# Side-chain choices in a minibinder for methanogenesis marker 17 protein

A tryptophan in a loop near the start of the chain is the most distinctive residue of this site on methanogenesis marker 17 protein, from a Thermoplasmata archaeon. Around it lie strands and loops that mix aliphatic side chains with acidic and basic ones. The binder is a 65-residue minibinder with three helices.

Target sequence: MRVVKLWDERSNFPLIPELVALAHSFKDKVGIVNARYGKRMVSSAVPLNMKEISKDLFVEIVDYDIPNNTMLYIGKIEPHEIVALDWIVMRAREDVNFMIHLVKEISISIDPFEEAKEVLGSIKSEGLFYEDERSTIILGKSLDDVKKFAER

Starting binder: MIDEEDEDILDELLDLFEEFRENRTAEVRDAAIDFIREHKAVIIRIAKEAPGESLYEYLKRRRRR

The predicted pose of the binder on its target:
């Protein structure tokens, strides 16, 4: 995946403290937390132990250009290609504001569009939970909707 | 190769980046995002000329010449 850094600035999304707390509730898991922020997606950028996600790690995804496999972002950290998958899913599901993407196996190279088609085909227009051998994806309209999966 | 239309796009893009950074209203930020997405083909092409820096820093450097 190619990236375009638009400018080098940390996200000012007001709910970042709540996203950090949400991430920390997923014990012994590796993943990414994402949230809708107007026309952007705020993301913790890179699969990490969820307890290590901090306020300074968040970037803002502006667009993903599928034909060029190129992500346009604002932030200090280069987003992982998994974030492109999350962008496509979030964009297709306008009812969703929060996403937890847990990774069972870190893939170095994926096709974000093909993987997003697999996820969206499985959950269709209303599904909020996807799981396969590599990942778990949890969607929610609110933070509370997503938090209840952390206790499972 | 940057033509006159590309130059106009890059000039407006830099102005929008400055406004985006200075004005935190949702309306201003959403308008800047819409412009970026409308011209992403130009942005992606020009970004290849700015390795190791942000597009914003490249455009500032370029304007001051």
């Amino acid at each position: 995946m190619r990236v375009v850094k638009l400018w080098d600035e940390r996200s000012n999304f007001p709910l970042i403290p709540e996203l950090v707390a949400l991430a920390h509730s997923f014990k012994d898991k590796v993943g990414i937390v994402n949230a809708r922020y107007g026309k952007r997606m705020v993301s913790s950028a890179v699969p990490l132990n969820m307890k290590e996600i901090s306020k300074d790690l968040f970037v803002e995804i502006v667009d993903y250009d599928i034909p060029n496999n190129t992500m346009l972002y604002i932030g200090k950290i280069e987003p992982h290609e998994i974030v492109a998958l999350d962008w496509i899913v979030m964009r297709a599901r306008e009812d969703v504001n929060f996403m937890i993407h847990l990774v069972k196996e870190i893939s170095i190279s994926i096709d974000p569009f093909e993987e997003a088609k697999e996820v969206l085909g499985s959950i269709k227009s209303e599904g909020l939970f996807y799981e396969d051998e590599r990942s778990t994806i949890i969607l929610g309209k609110s933070l509370d909707d997503v938090k209840k999966f952390a206790e499972r | 190769m940057i033509d006159e239309e590309d130059e106009d796009i890059l000039d407006e893009l830099l102005d929008l980046f400055e406004e985006f950074r200075e004005n935190r209203t949702a309306e201003v930020r959403d308008a800047a995002i819409d412009f970026i997405r409308e011209h992403k083909a130009v942005i992606i092409r020009i970004a290849k000329e700015a390795p190791g820096e942000s597009l914003y820093e490249y455009l500032k450097r370029r304007r001051r010449r």

All structures and outcomes here are computed, and none has been measured. Each step mutates the template, meaning the best design so far, and is compared with it.

At the outset, the binder's first helix rests against the target's Trp7. Its second crosses the target's strands, from Lys39 and Arg40 past Asp63 and Asp65 to Val4. Its third begins with backbone hydrogen bonds to the target's Lys5 and Leu6.

## Step 1: Phe20 to Glu and Ile36 to Phe

With Phe20 to Glu in the first helix and Ile36 to Phe in the second, predicted binding is weaker. Phe20 lies against the target's Trp7, Arg40 and Ile74. Glutamate still touches Trp7 and forms a salt bridge with Arg40, but it loses Ile74 and sits near the like-charged Glu60. Phe36 keeps the target's Leu6 and adds Val62. Trading a hydrophobic ring for a charge may be the cost, though the two mutations cannot be separated.

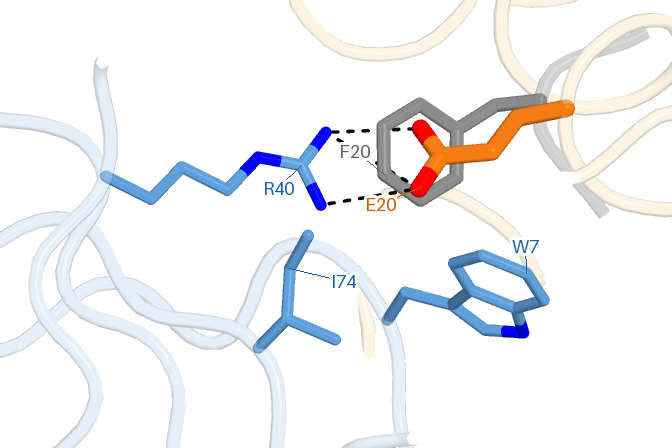
Phe20 to Glu beside the target's Trp7, Arg40 and Ile74, with the old side chain gray, the new one orange and target residues blue. Each close-up shows one of several predicted models, with close polar atoms joined by dashes; some don't hold up in repeat predictions, and the text doesn't count them.

## Step 2: Ser54 to Trp

Ser54 to Trp, in the loop before the third helix, comes out behind in the prediction. Serine touches the target's Lys5 and Trp7, while tryptophan keeps Lys5 and hydrogen-bonds to the backbone of Lys5 and Leu6. Contacts shift well beyond the loop, and the binder's Arg37 loses its hydrogen bond to the target's Lys39 backbone. The large ring may be changing how the binder sits.

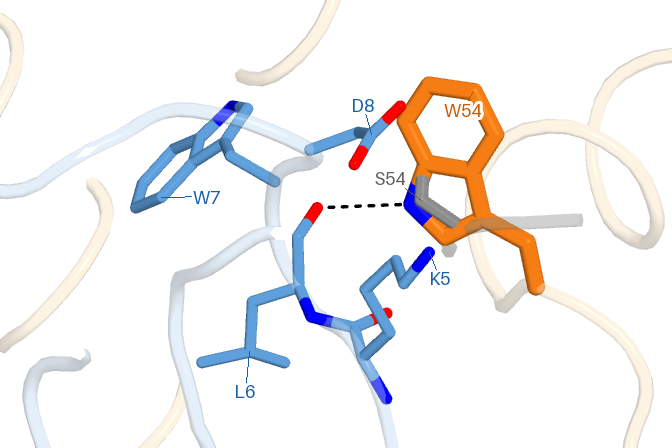
Ser54 to Trp with the target's Lys5, Leu6, Trp7 and Asp8.

## Step 3: Ile33 to Tyr and Ile36 to Tyr

Ile33 to Tyr and Ile36 to Tyr, both in the second helix, are together expected to reduce affinity sharply. Position 33 keeps the target's Val62 but moves from Arg40 to Lys39. Position 36 leaves Leu6 for Leu72 and a hydrogen bond to Asp63. The binder's Arg37 also loses its hydrogen bonds to the target backbone, which suggests that the paired rings are too bulky to let the helix settle.

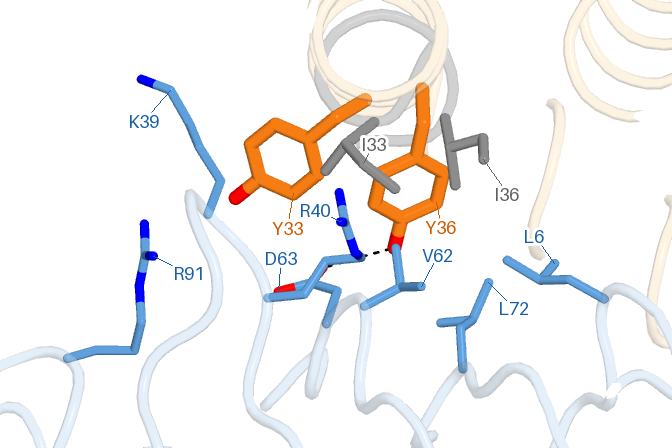
Ile33 to Tyr and Ile36 to Tyr among target residues including Leu6, Lys39, Val62 and Asp63.

## Step 4: Lys40 to Ser and Leu55 to Arg

Predicted binding weakens with Lys40 to Ser and Leu55 to Arg. The binder's Lys40, in the second helix, forms salt bridges with the target's Asp63 and Asp65, whereas a short, neutral serine only grazes Asp63 and Leu72. In the third helix, Arg55 preserves the backbone hydrogen bonds and the contact with the target's Leu6, and adds Val4. The lost charge pairing is the more visible explanation, but either mutation could contribute.

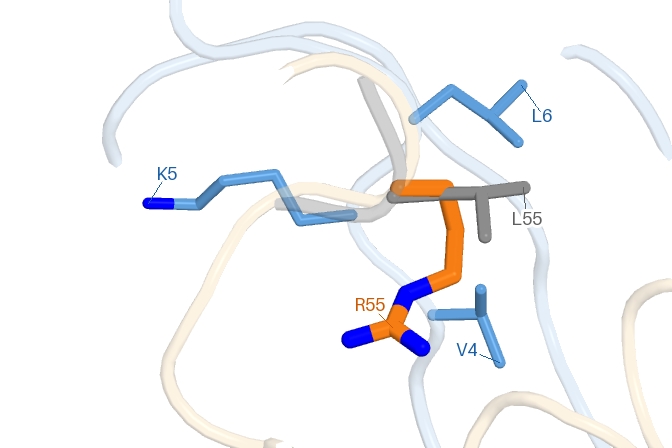
Leu55 to Arg next to the target's Val4, Lys5 and Leu6.

## Step 5: Lys40 to Tyr

Lys40 to Tyr falls far behind in the prediction. Tyrosine is long enough to lie against the target's Asp63, Asp65 and Leu72, and it hydrogen-bonds to Asp63, yet the salt bridges are gone. Since this mutation is made alone, it is good evidence that a neutral hydrogen bond is a poor substitute for positive charge at this acidic patch.

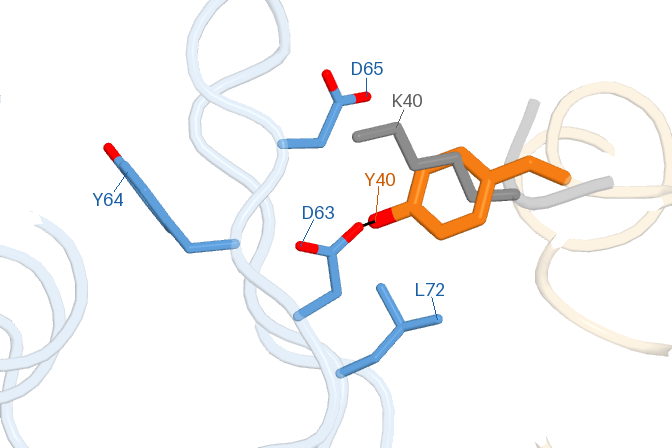
Lys40 to Tyr facing the target's Asp63, Tyr64, Asp65 and Leu72.

## Step 6: Ala47 to Phe

Ala47 to Phe, late in the second helix, leaves predicted binding about the same. Both side chains touch the target's Val4, and the mutant adds a hydrogen bond from its backbone to the target's Arg2. There seems to be room for a ring at this edge but little for it to gain. The template keeps alanine.

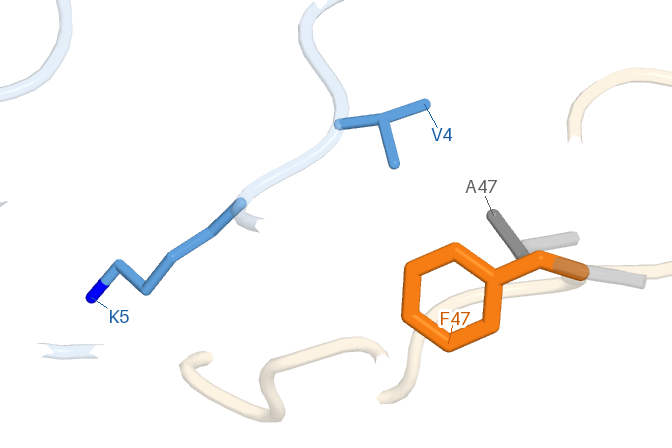
Ala47 to Phe near the target's Val4 and Lys5.

## Step 7: Lys40 to Phe and Ile44 to Leu

The combination of Lys40 to Phe and Ile44 to Leu is expected to reduce affinity. Phenylalanine covers the target's Asp63, Asp65 and Leu72 but cannot pair with the acids. One helical turn along, Leu44 keeps the target's Thr70 and exchanges Asp65 and Leu72 for Asn68. The result fits a need for charge at binder position 40, and leaves the leucine's own effect unknown.

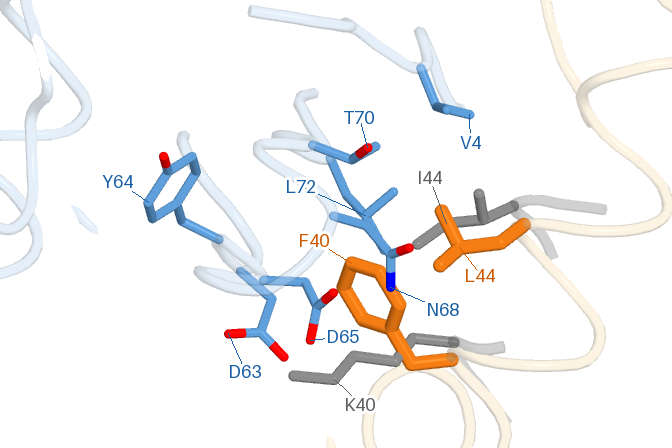
Lys40 to Phe and Ile44 to Leu with target residues including Asp63, Asp65, Asn68, Thr70 and Leu72.

## Step 8: Asp34 to Gln

Asp34 to Gln, in the second helix, makes no appreciable difference to the prediction. Aspartate forms a salt bridge with the target's Lys39, which glutamine merely brushes. This pair apparently contributes little, as is common for charges that water can reach. Asp34 stays in the template.

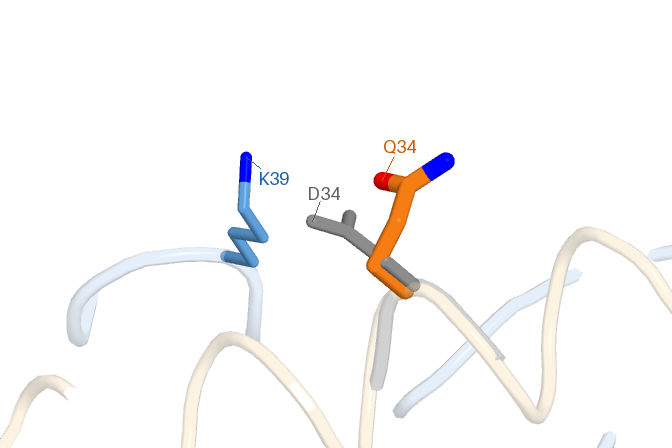
Asp34 to Gln beside the target's Lys39.

## Step 9: Arg24 to Met and Arg29 to Asp

After Arg24 to Met and Arg29 to Asp, predicted binding is much weaker. In the template, Arg24 reaches from the first loop to pair with the target's Glu9. Arg29, early in the second helix, hydrogen-bonds to the target's Asn12 and sits near its like-charged Arg40. The mutant cannot be placed on the target with confidence, so its contacts are unknown. Losing positive charge near the target's Glu9 and Glu60 is one possible cause.

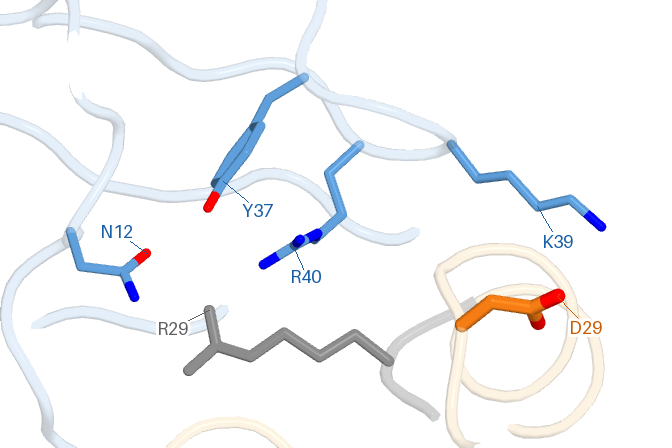
Arg29 to Asp, with the variant laid onto the earlier design's pose, near the target's Asn12, Tyr37, Lys39 and Arg40.

## Step 10: Arg24 to Tyr and Arg37 to Phe

Arg24 to Tyr with Arg37 to Phe comes out far behind in the prediction. Tyr24 makes only glancing contact with the target's Glu9. In the second helix, Arg37 lies along the target's Lys39 and Asp63 and hydrogen-bonds to the backbone of Lys39 and Val62. Phenylalanine has no side-chain donor and hardly reaches Asp63. Both polar attachments disappear together, so their shares of the loss are unclear.

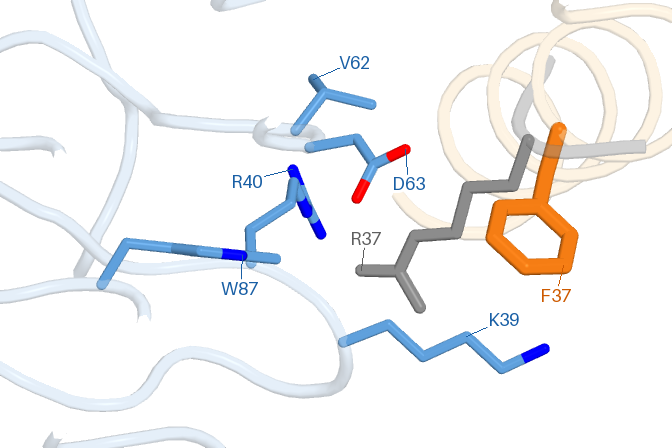
Arg37 to Phe with the target's Lys39, Arg40, Val62, Asp63 and Trp87.

## Step 11: Arg29 to Lys and Tyr56 to Met

Arg29 to Lys and Tyr56 to Met are together expected to enhance affinity. Lys29 gives up the target's Asn12, lies against Trp7 and Arg40, and forms a salt bridge with Glu60. It remains close to the positive charge of the target's Arg40, which now pairs with the binder's Asp30. In the third helix, Met56 repeats tyrosine's contact with the target's Trp7 and its backbone hydrogen bond to Leu6. The visible change is mostly around the lysine, though that does not establish it as the cause. Both mutations enter the template.

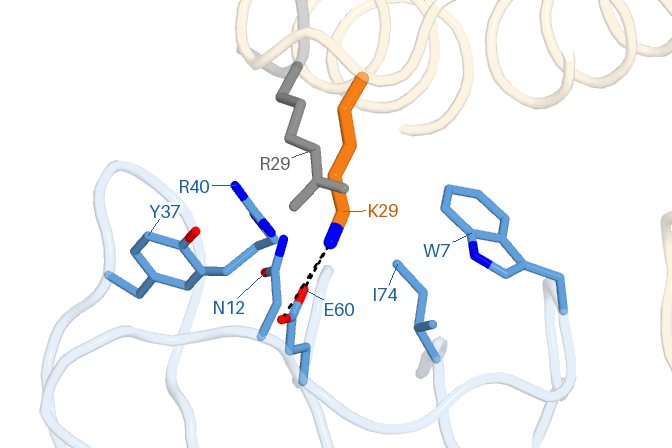
Arg29 to Lys among target residues including Trp7, Asn12, Arg40 and Glu60.

## Step 12: Arg24 to Ile

Predicted binding is weaker with Arg24 to Ile. The salt bridge to the target's Glu9 goes, and isoleucine finds no lasting contact. The binder's Arg21 picks up Glu9, but Lys29 loses the target's Trp7 and Glu60, and Asp30 loses the target's Arg40. The loop arginine may therefore help to position the start of the second helix.

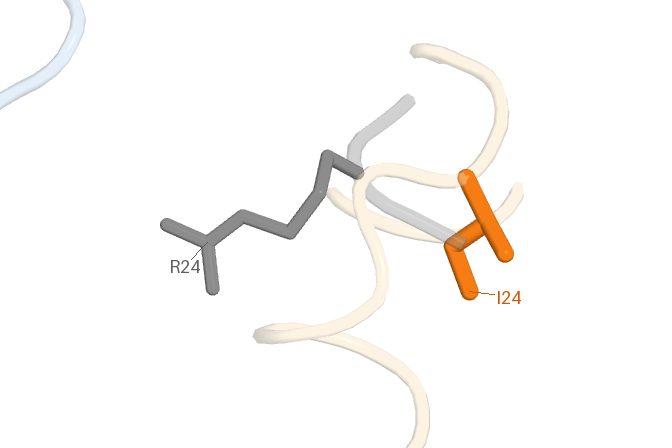
Arg24 to Ile, with the old binder laid onto the new pose and no target residue close enough to draw.

## Step 13: Arg24 to Pro and Met56 to Tyr

Arg24 to Pro, combined with the reversion Met56 to Tyr, comes out behind in the prediction. Proline cannot pair with the target's Glu9 and stays largely out of contact. Tyr56 meets the target's Leu6 and Trp7 just as methionine does. Given the isoleucine result, losing the arginine is the likelier cause, though the reversion may play a part.

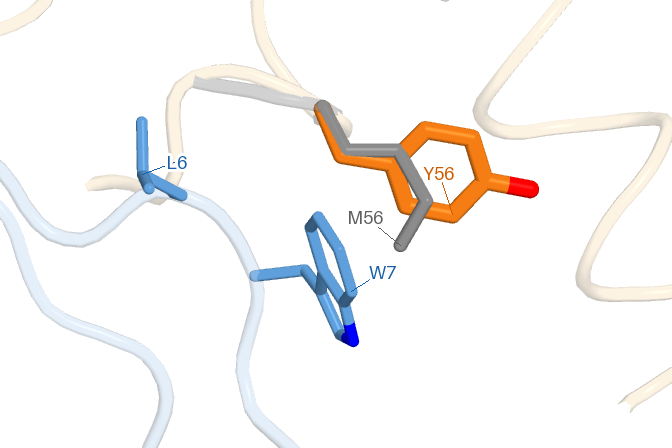
Met56 to Tyr against the target's Leu6 and Trp7.

## Step 14: Ile33 to Leu and Ile43 to Val

Predicted binding is stronger with Ile33 to Leu and Ile43 to Val, both in the second helix. In the current template, Ile33 touches the target's Arg40 and Ile74. Leucine keeps these and adds Trp7 and Val62. Position 43 only skims the target's Val4, Leu6 and Leu72, before and after. Leucine branches farther from the backbone and may fill this hydrophobic patch better, but it is not tested alone. The pair is carried forward.

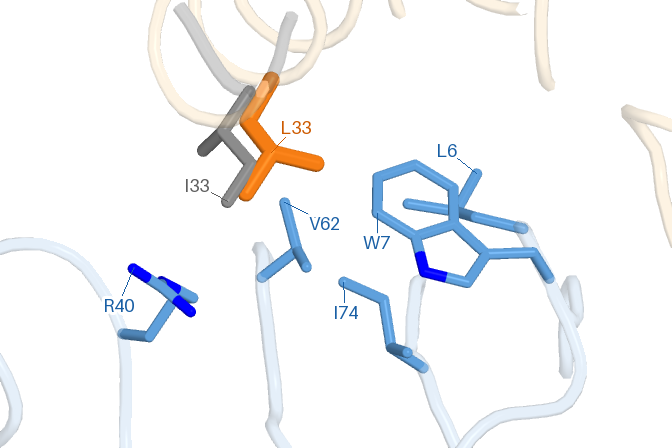
Ile33 to Leu with the target's Leu6, Trp7, Arg40, Val62 and Ile74.

## Step 15: Ser54 to Pro

Ser54 to Pro comes out ahead in the prediction. Proline retains the target's Lys5 and loses Trp7, while the binder's neighboring Leu55 gains Val4. These small shifts hardly explain the gain. Proline restricts the backbone without tryptophan's bulk, so it may steady the turn that presents residues 55 and 56 for hydrogen bonding. It joins the template.

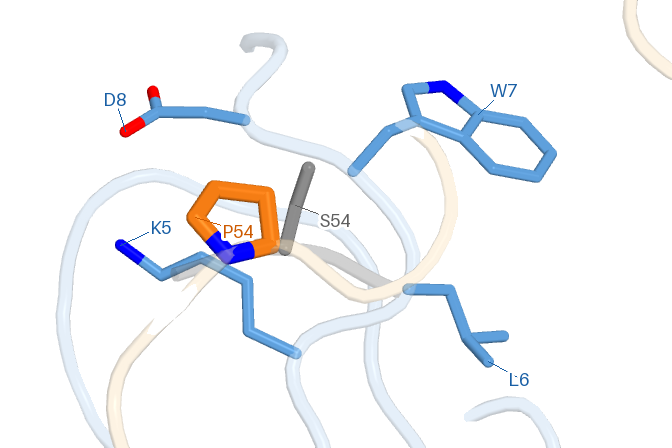
Ser54 to Pro alongside the target's Lys5, Leu6, Trp7 and Asp8.

## Step 16: Pro54 to Phe and Leu55 to Glu

Pro54 to Phe with Leu55 to Glu is expected to reduce affinity greatly. Phe54 leaves the target's Lys5 for Val4 and Leu6, the surface that Leu55 covers in the template. Glu55 is left with a faint contact to Lys5 and loses the backbone hydrogen bonds to Lys5 and Leu6. The segment seems to slip out of register, perhaps from the ring's bulk, the charge beside a hydrophobic surface, or both.

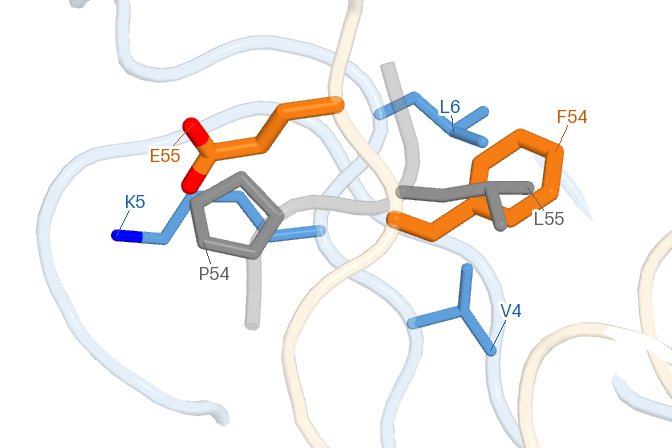
Pro54 to Phe and Leu55 to Glu, with the old binder laid onto the new pose, near the target's Val4, Lys5 and Leu6.

## Step 17: Phe17 to Tyr and Met56 to Leu

The prediction is essentially unchanged by Phe17 to Tyr and Met56 to Leu. In the first helix, either ring at position 17 rests on the target's Trp7. Leu56 keeps Trp7 and the backbone hydrogen bond to Leu6, and also packs against Leu6. Both mutations preserve nonpolar cover for the tryptophan, which may be why they are tolerated. Neither is adopted.

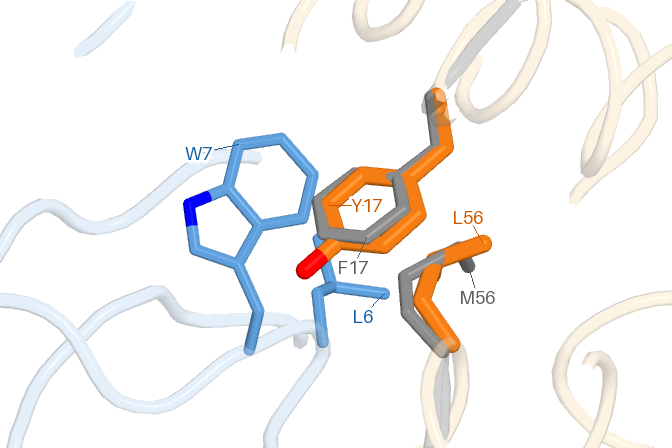
Met56 to Leu and Phe17 to Tyr around the target's Leu6 and Trp7.

## Step 18: Ile36 to Val

Ile36 to Val comes out level in the prediction. The shorter side chain still reaches the target's Leu6, and the binder's Val43 now meets the target's Leu72. A compact aliphatic residue appears to be enough here. The template retains isoleucine.

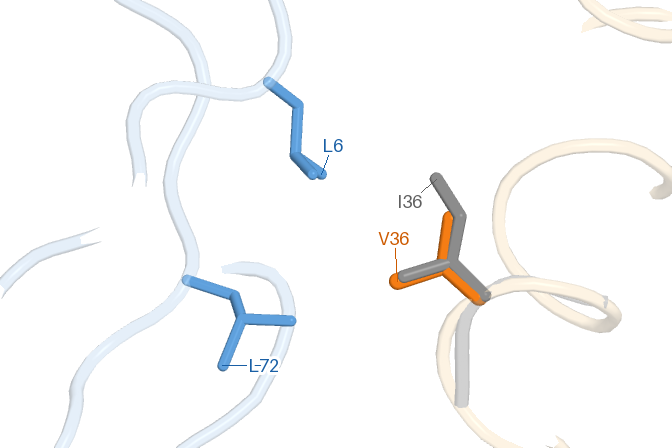
Ile36 to Val with the target's Leu6 and Leu72.

## Step 19: Lys40 to Arg

With Lys40 to Arg, predicted binding holds steady. Arginine keeps the salt bridges to the target's Asp63 and Asp65 and adds a hydrogen bond to the Tyr64 backbone, with no evident benefit. Set beside serine, tyrosine and phenylalanine, this suggests that a long, positively charged side chain is what matters. Lysine remains.

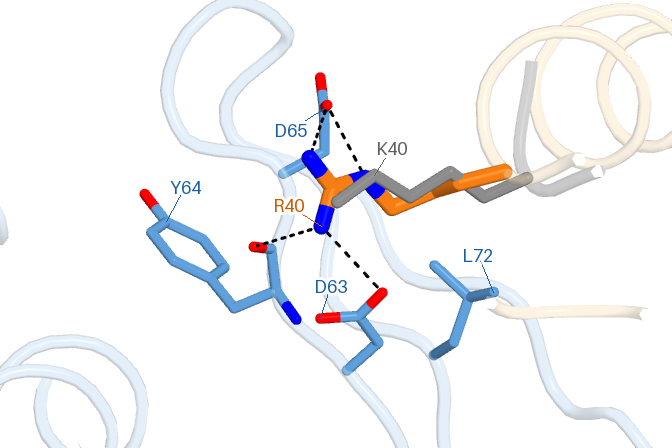
Lys40 to Arg facing the target's Asp63, Tyr64, Asp65 and Leu72.

## The resulting design

The best design overall is the template from step 15, carrying Arg29 to Lys, Ile33 to Leu, Ile43 to Val, Ser54 to Pro and Tyr56 to Met. It comes out far ahead of the starting binder in the prediction, and its interface is modelled with confidence.

Final binder: MIDEEDEDILDELLDLFEEFRENRTAEVKDAALDFIREHKAVVIRIAKEAPGEPLMEYLKRRRRR

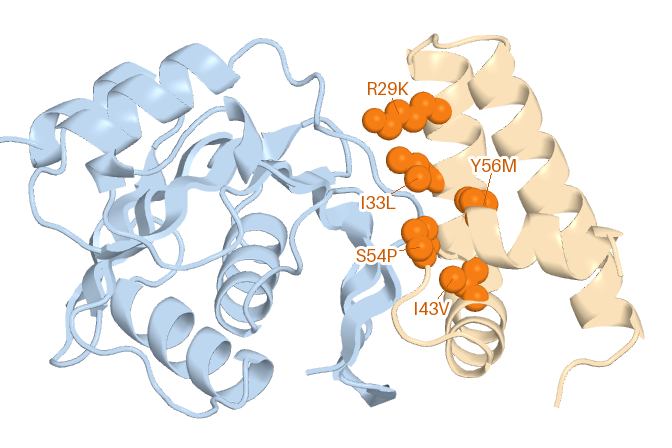
The whole final complex, with the target pale blue, the binder pale orange and the side chains that differ from the start as orange spheres.

## What this target wants from a binder

The predictions favor nonpolar cover around the target's Leu6 and Trp7, supplied by aromatic rings at binder positions 17 and 20, leucine at 33 and 55, isoleucine or valine at 36, and methionine or leucine at 56. They also favor proline at 54, just before the backbone hydrogen bonds from 55 and 56 to the target's Lys5 and Leu6. The binder's Ile44 extends the packing to the target's Thr70 and Leu72.

Around this core, the predictions favor long basic side chains. The clearest cases are lysine or arginine at binder position 40, for the target's Asp63 and Asp65, and arginine at 24, for Glu9. Support for the binder's Lys29, pairing with Glu60, and Arg37, bonding to the target backbone, comes only from paired mutations. Binder positions 34 and 47 appear more forgiving.

The changes to avoid, by these predictions, are neutral residues at binder positions 24 and 40 and a bulky ring at 54. Rings at 33 or 36 and acids at 20, 29 or 55 also warrant caution, although each is tested only alongside another mutation.